Binding Stage 0 sporulation protein M

How can one small binder suit a surface that mixes oily side chains, charged groups and exposed backbone? That is the problem at this site on Stage 0 sporulation protein M from Bacillaceae, which spans helix, strands and loops. All structures and outcomes here are computed predictions; none comes from an assay.

Target sequence: MWKEFLSSIGIGSVKVDTVLEKGQFTIGEVIEGKVVITGGKVPISIQSIMLQLVYQLEEVRDDSDFSSHEKEMDRLLMNIDREILPGETQNFPFEITLRKNHPVTEDNKQTFLRTTVIIPQSVDATDQDEIIIKG

Starting minibinder, 71 residues: SLEEVFAEAAYLLSQHPDMSESEFQQAMANLRAMMLAHGFSEAQFNRVYRRLRRARIRQRREYKARRAAQQ

Each candidate is made from, and compared with, the best design so far, called the reference. Substituted residues belong to the binder, and their contact partners to the target.

Candidate 1. The starting design has no reliable pose, so its contacts are unknown. Would changing arginine 60 to glycine, in helix 3, give a better binder? Result: No, a worse predicted binder. The pose remains uncertain, leaving no contacts to explain this, though glycine may weaken the helix.

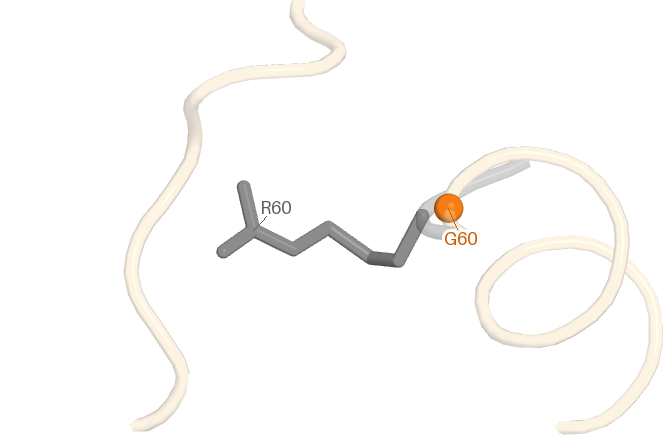
Arginine 60 (gray) to glycine (orange), with the old binder overlaid on the new pose and no target residue (otherwise blue) near enough to draw. Here and below, any dashes link polar atoms that lie close in one sampled model; a bond that most other predictions lack is treated as absent in the text.

Candidate 2. Loop residue Ser20 likewise has no assignable partners. What happens to binding on changing serine 20 to isoleucine? Result: Predicted binding increases, and this becomes the reference. A credible pose appears with Ile20 against target Val16, suggesting that a hydrophobic anchor helps seat the binder.

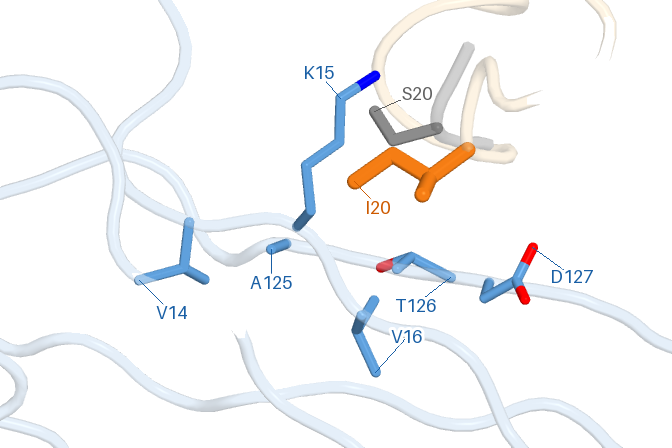
Serine 20 to isoleucine, near target Val14, Lys15, Val16 and Ala125.

Candidate 3. In helix 2, Met34 rests against target Trp2, Glu4 and Phe5. Is methionine 34 to glutamate beneficial, detrimental or neutral? Result: Neutral in the prediction, so the reference stands. Glu34 loses only Phe5, while binder Glu8 gains target Met1. Methionine seems dispensable here.

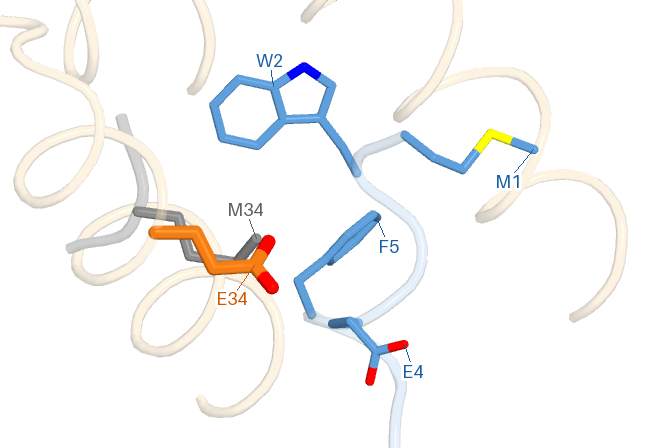
Methionine 34 to glutamate, beside target Met1, Trp2, Glu4 and Phe5.

Candidate 4. Helix 2 takes glutamate 21 to aspartate, alanine 33 to glutamate and methionine 34 to glutamate. Glu21 pairs its backbone with target Thr126 and touches Asp127 and Gln128, Ala33 has no lasting partner, and Met34 sits as before. Does affinity improve? Result: No, predicted affinity is about equal, and none is kept. Asp21 preserves its contacts, Glu33 stays free, Glu34 retains only Trp2, and binder Glu23 gains a hydrogen bond to target Ser13. Small gains and losses may cancel.

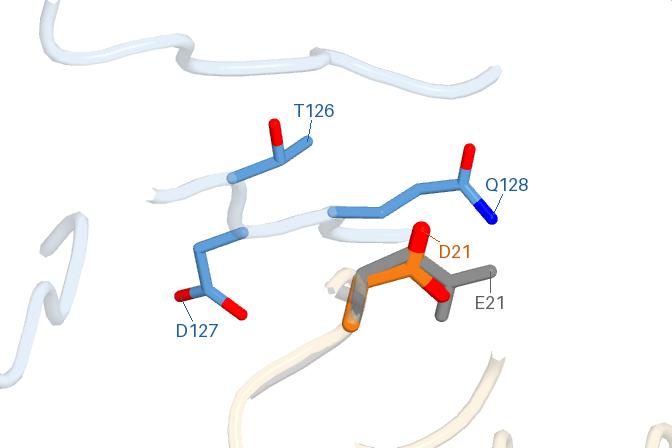
Glutamate 21 to aspartate, with target Thr126, Asp127 and Gln128.

Candidate 5. This combines glutamate 21 to aspartate and asparagine 30 to glycine in helix 2 with arginine 53 to phenylalanine in helix 3. Glu21 lies along target Thr126 to Gln128, Asn30 hydrogen-bonds to the Phe5 backbone, and Arg53 to Gln56. Is this a better binder? Result: Yes, a better predicted binder, and all three carry forward. Asp21 adds hydrogen bonds to Thr126 and Gln128, Gly30 grazes Trp2, and Phe53 lies against Phe112 and Gln128. Binder Glu8 also gains a salt bridge to target Lys3. Aromatic packing plausibly helps, but no substitution is isolated.

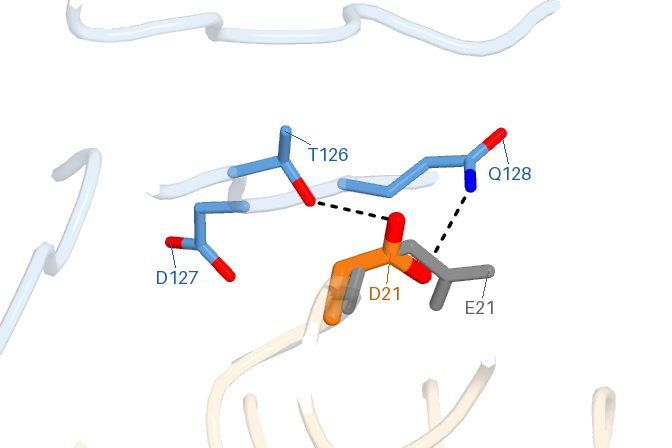
Glutamate 21 to aspartate, alongside target Thr126, Asp127 and Gln128.

Candidate 6. Ser14, in helix 1, makes no persistent target contact. What does serine 14 to alanine do to binding? Result: Computed binding increases, giving a new reference. Ala14 also lacks a partner, though binder Ile57 gains target Gln128. Contacts explain little; alanine may stabilize the helix.

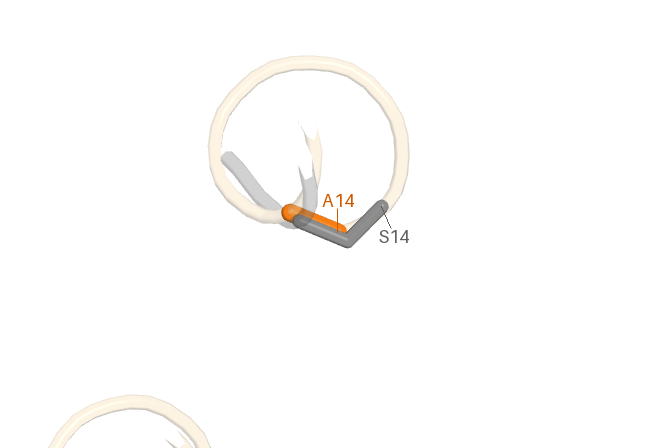
Serine 14 to alanine, with no target residue close enough to show.

Candidate 7. Loop residue His16 touches target Leu6, while Arg50 in helix 3 forms a salt bridge with Glu58 and leans on Phe66. Which label fits histidine 16 to isoleucine plus arginine 50 to glutamine: beneficial, detrimental or neutral? Result: Strongly detrimental in the prediction, and both are dropped. The binder can no longer be placed reliably. Losing the salt bridge may matter, but either substitution could be responsible.

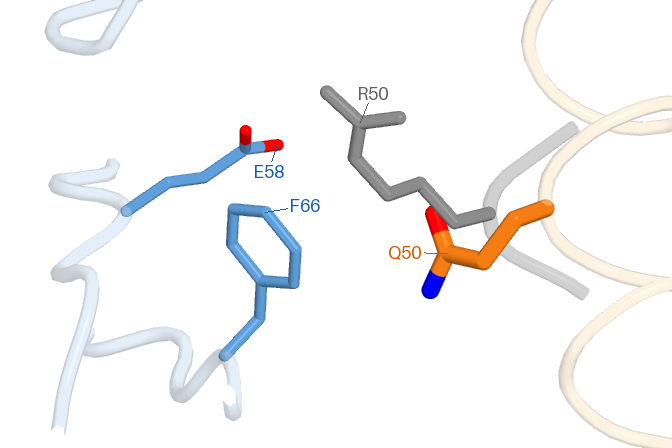
Arginine 50 to glutamine, near target Glu58 and Phe66.

Candidate 8. In helix 3, Arg54 pairs with target Glu58 and hydrogen-bonds to Gln110; Arg60 pairs with Asp17 and Asp127 and bonds to the Val16 backbone. Does arginine 54 to lysine with arginine 60 to methionine improve affinity? Result: No, predicted affinity is far poorer, and the reference stays. No dependable pose remains. Lysine preserves charge and methionine does not, so position 60 is the likelier cause, consistent with candidate 1.

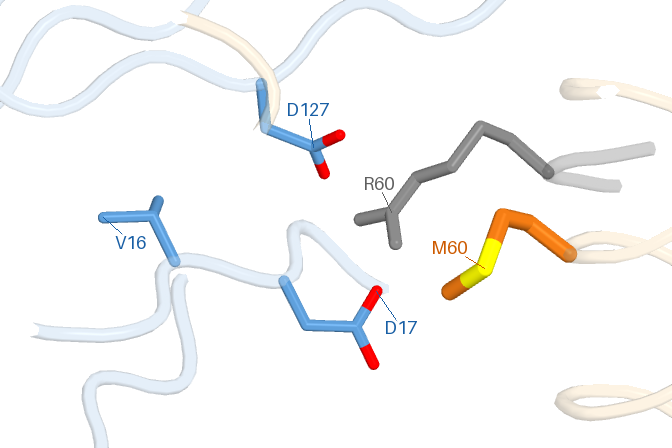
Arginine 60 to methionine, near target Val16, Asp17 and Asp127.

Candidate 9. Ile57, in helix 3, nestles against target Phe112 and Gln128. Would isoleucine 57 to lysine make a better binder? Result: No, a far worse predicted binder, which is discarded. Lys57 keeps Phe112 and hydrogen-bonds to Gln110 but leaves Gln128, while binder Asp18 and Ile20 lose target Lys15. A flexible, charged side chain probably fits this patch poorly and shifts the interface.

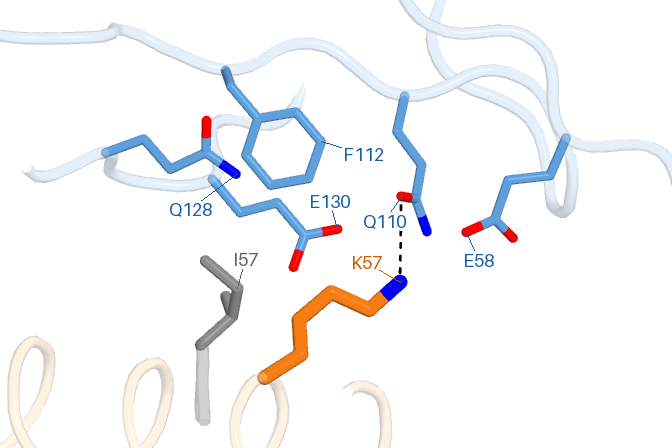
Isoleucine 57 to lysine, among target Gln110, Phe112 and Gln128.

Candidate 10. Leu12 in helix 1 touches target Trp2, Lys3 and Leu6. In helix 3, Arg50 engages Glu58 and Phe66, and Lys64 forms salt bridges with Asp127 and Asp129. How does binding respond to leucine 12 to isoleucine, arginine 50 to isoleucine and lysine 64 to histidine together? Result: Predicted binding decreases sharply, so none is retained. The pose becomes uncertain, plausibly because two positive charges facing acidic residues disappear, though the effects cannot be separated.

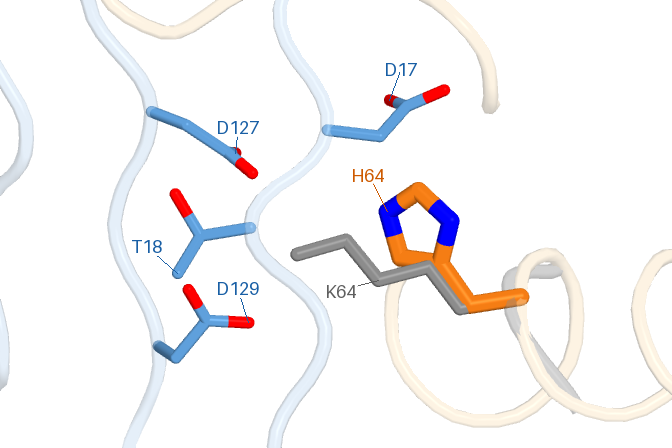
Lysine 64 to histidine, overlaid on the earlier pose, with target Asp17, Thr18, Asp127 and Asp129.

Candidate 11. Loop residue Ile20 contacts target Lys15, Val16 and Ala125. Is isoleucine 20 to tyrosine beneficial, detrimental or neutral? Result: Detrimental as modelled, so isoleucine stays. Tyr20 keeps Ala125 and bonds to the Val14 backbone but gives up Lys15 and Val16. With serine also inferior, the position appears to prefer a medium-sized aliphatic group.

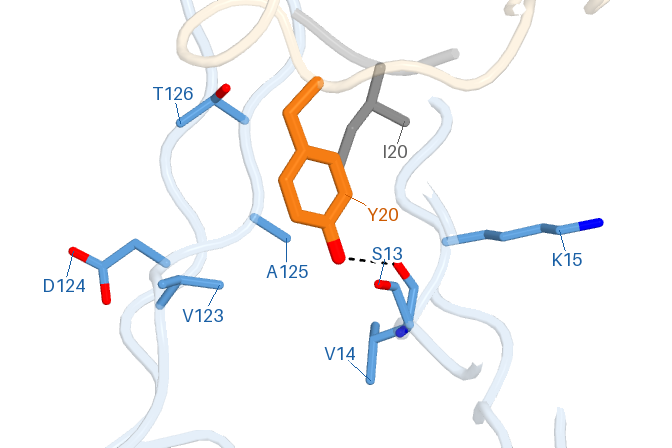
Isoleucine 20 to tyrosine, near target Val14, Lys15 and Ala125.

Candidate 12. His38 in helix 2 has no stable partner, and Arg67 in helix 3 just brushes target Asp17. Does histidine 38 to glutamine with arginine 67 to lysine improve affinity? Result: Yes, predicted affinity is better, and both enter the reference. Gln38 stays unengaged, while Lys67 forms a salt bridge with Asp17. That bridge may explain the gain, although neither substitution is tested alone.

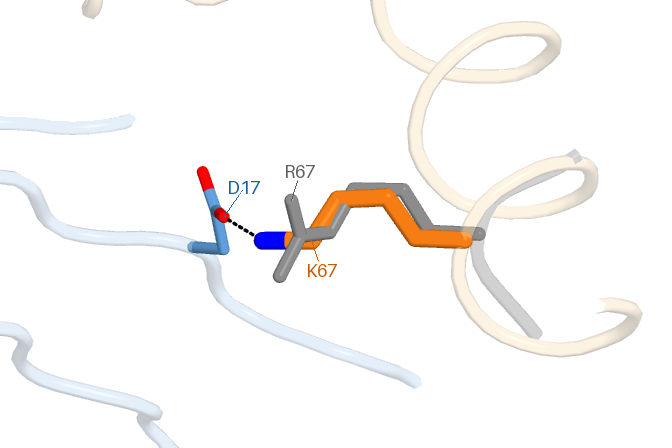
Arginine 67 to lysine, beside target Asp17.

Candidate 13. Besides pairing with target Asp127 and Asp129, Lys64 touches Asp17 and hydrogen-bonds to the Thr18 backbone. Would lysine 64 to threonine yield a better binder? Result: No, a far worse predicted binder, so lysine remains. This substitution alone leaves no trustworthy pose, probably because threonine lacks both the charge and the reach.

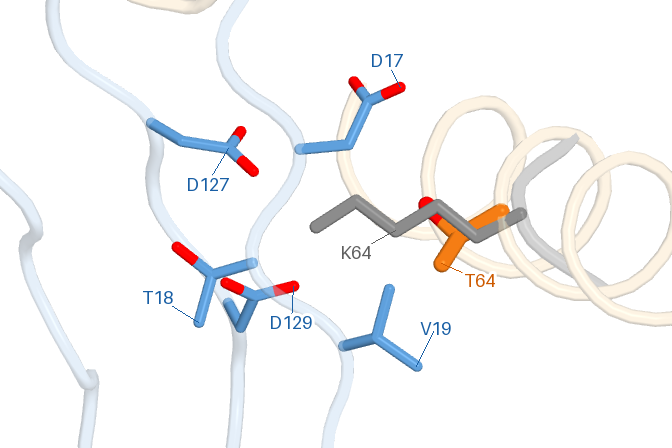
Lysine 64 to threonine, superimposed on the earlier pose, with target Asp17, Thr18, Asp127 and Asp129.

Candidate 14. Met34 now touches only target Trp2. What happens to binding with methionine 34 to glutamate in this setting? Result: Predicted binding holds about steady, and the reference is unchanged. Glu34 contacts Met1 and hydrogen-bonds to Trp2, while binder Arg50 loses some packing against target Glu58. Position 34 again appears tolerant.

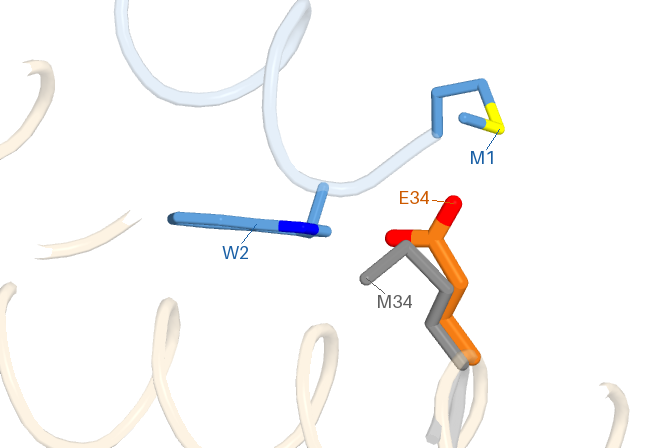
Methionine 34 to glutamate, next to target Met1 and Trp2.

Candidate 15. Loop residue His16 now hydrogen-bonds to the backbone of target Leu6, and Ala33 remains without a partner. Is histidine 16 to leucine plus alanine 33 to glutamate beneficial, detrimental or neutral? Result: Predicted to be highly detrimental, and neither is kept. Leu16 touches Leu6 without that bond, Glu33 stays free, and binder Asp18 and Ile20 lose target Lys15, despite new salt bridges from helix 3. Since candidate 4 tolerates Glu33, suspicion falls on losing histidine.

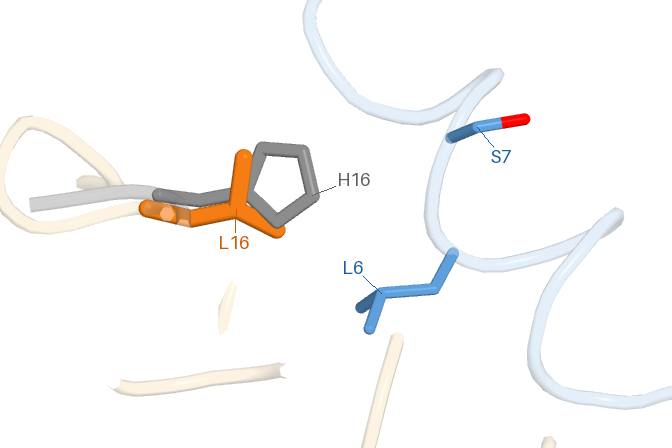
Histidine 16 to leucine, by target Leu6 and Ser7.

Candidate 16. Glu23, in helix 2, lies against target Ile9 and Gly10, hydrogen-bonds to Ser13 and forms a salt bridge with Lys15. Does glutamate 23 to valine improve affinity? Result: No, computed affinity is poorer, and glutamate stays. Val23 keeps the packing but loses both polar links, the likely cost. Binder Gln26 also leaves target Phe5.

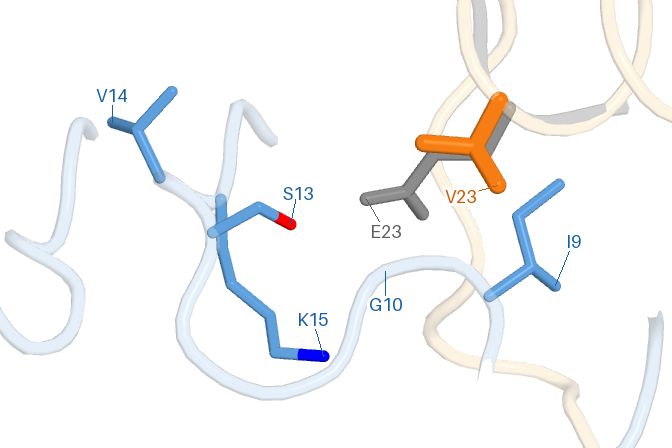
Glutamate 23 to valine, with target Ile9, Gly10, Ser13 and Lys15.

The best design is candidate 12, predicted to bind far better than the start and with a well-defined interface. It carries the substitutions that give Ala14, Ile20, Asp21, Gly30, Gln38, Phe53 and Lys67.

Final sequence: SLEEVFAEAAYLLAQHPDMIDSEFQQAMAGLRAMMLAQGFSEAQFNRVYRRLFRARIRQRREYKARKAAQQ

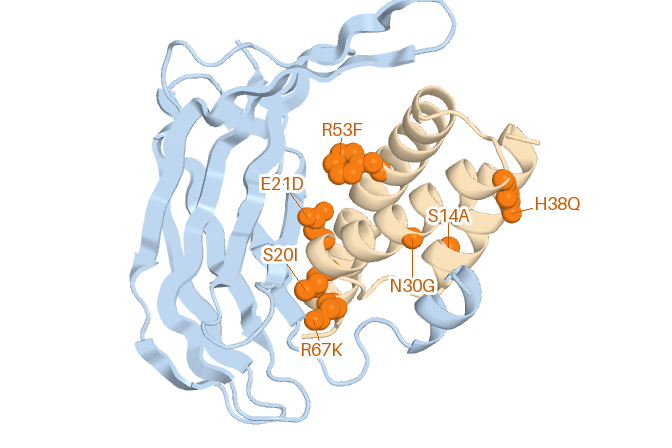
The final complex, with the target pale blue, the binder pale orange and side chains that differ from the start as orange spheres.

The predictions favor long, positive side chains along binder helix 3, facing the target's acidic strands: Arg50 and Arg54 at Glu58, and Arg60, Lys64 and Lys67 at the cluster of Asp17, Asp127 and Asp129. The evidence is clearest for Lys64. Between these groups, they favor hydrophobic Phe53 and Ile57 against target Phe112 and Gln128.

Around the binder's first loop, they favor aliphatic Ile20 on target Val16 and Ala125, Asp21 hydrogen-bonded to Thr126, acidic Glu23 at Lys15, and probably a hydrogen-bonding His16 at Leu6. Alanine is preferred at binder position 14, while position 34 accepts methionine or glutamate. The changes to avoid are removing the interface charges of helix 3, putting lysine at 57, using serine or tyrosine at 20, and placing purely hydrophobic side chains at 23 or, less certainly, 16.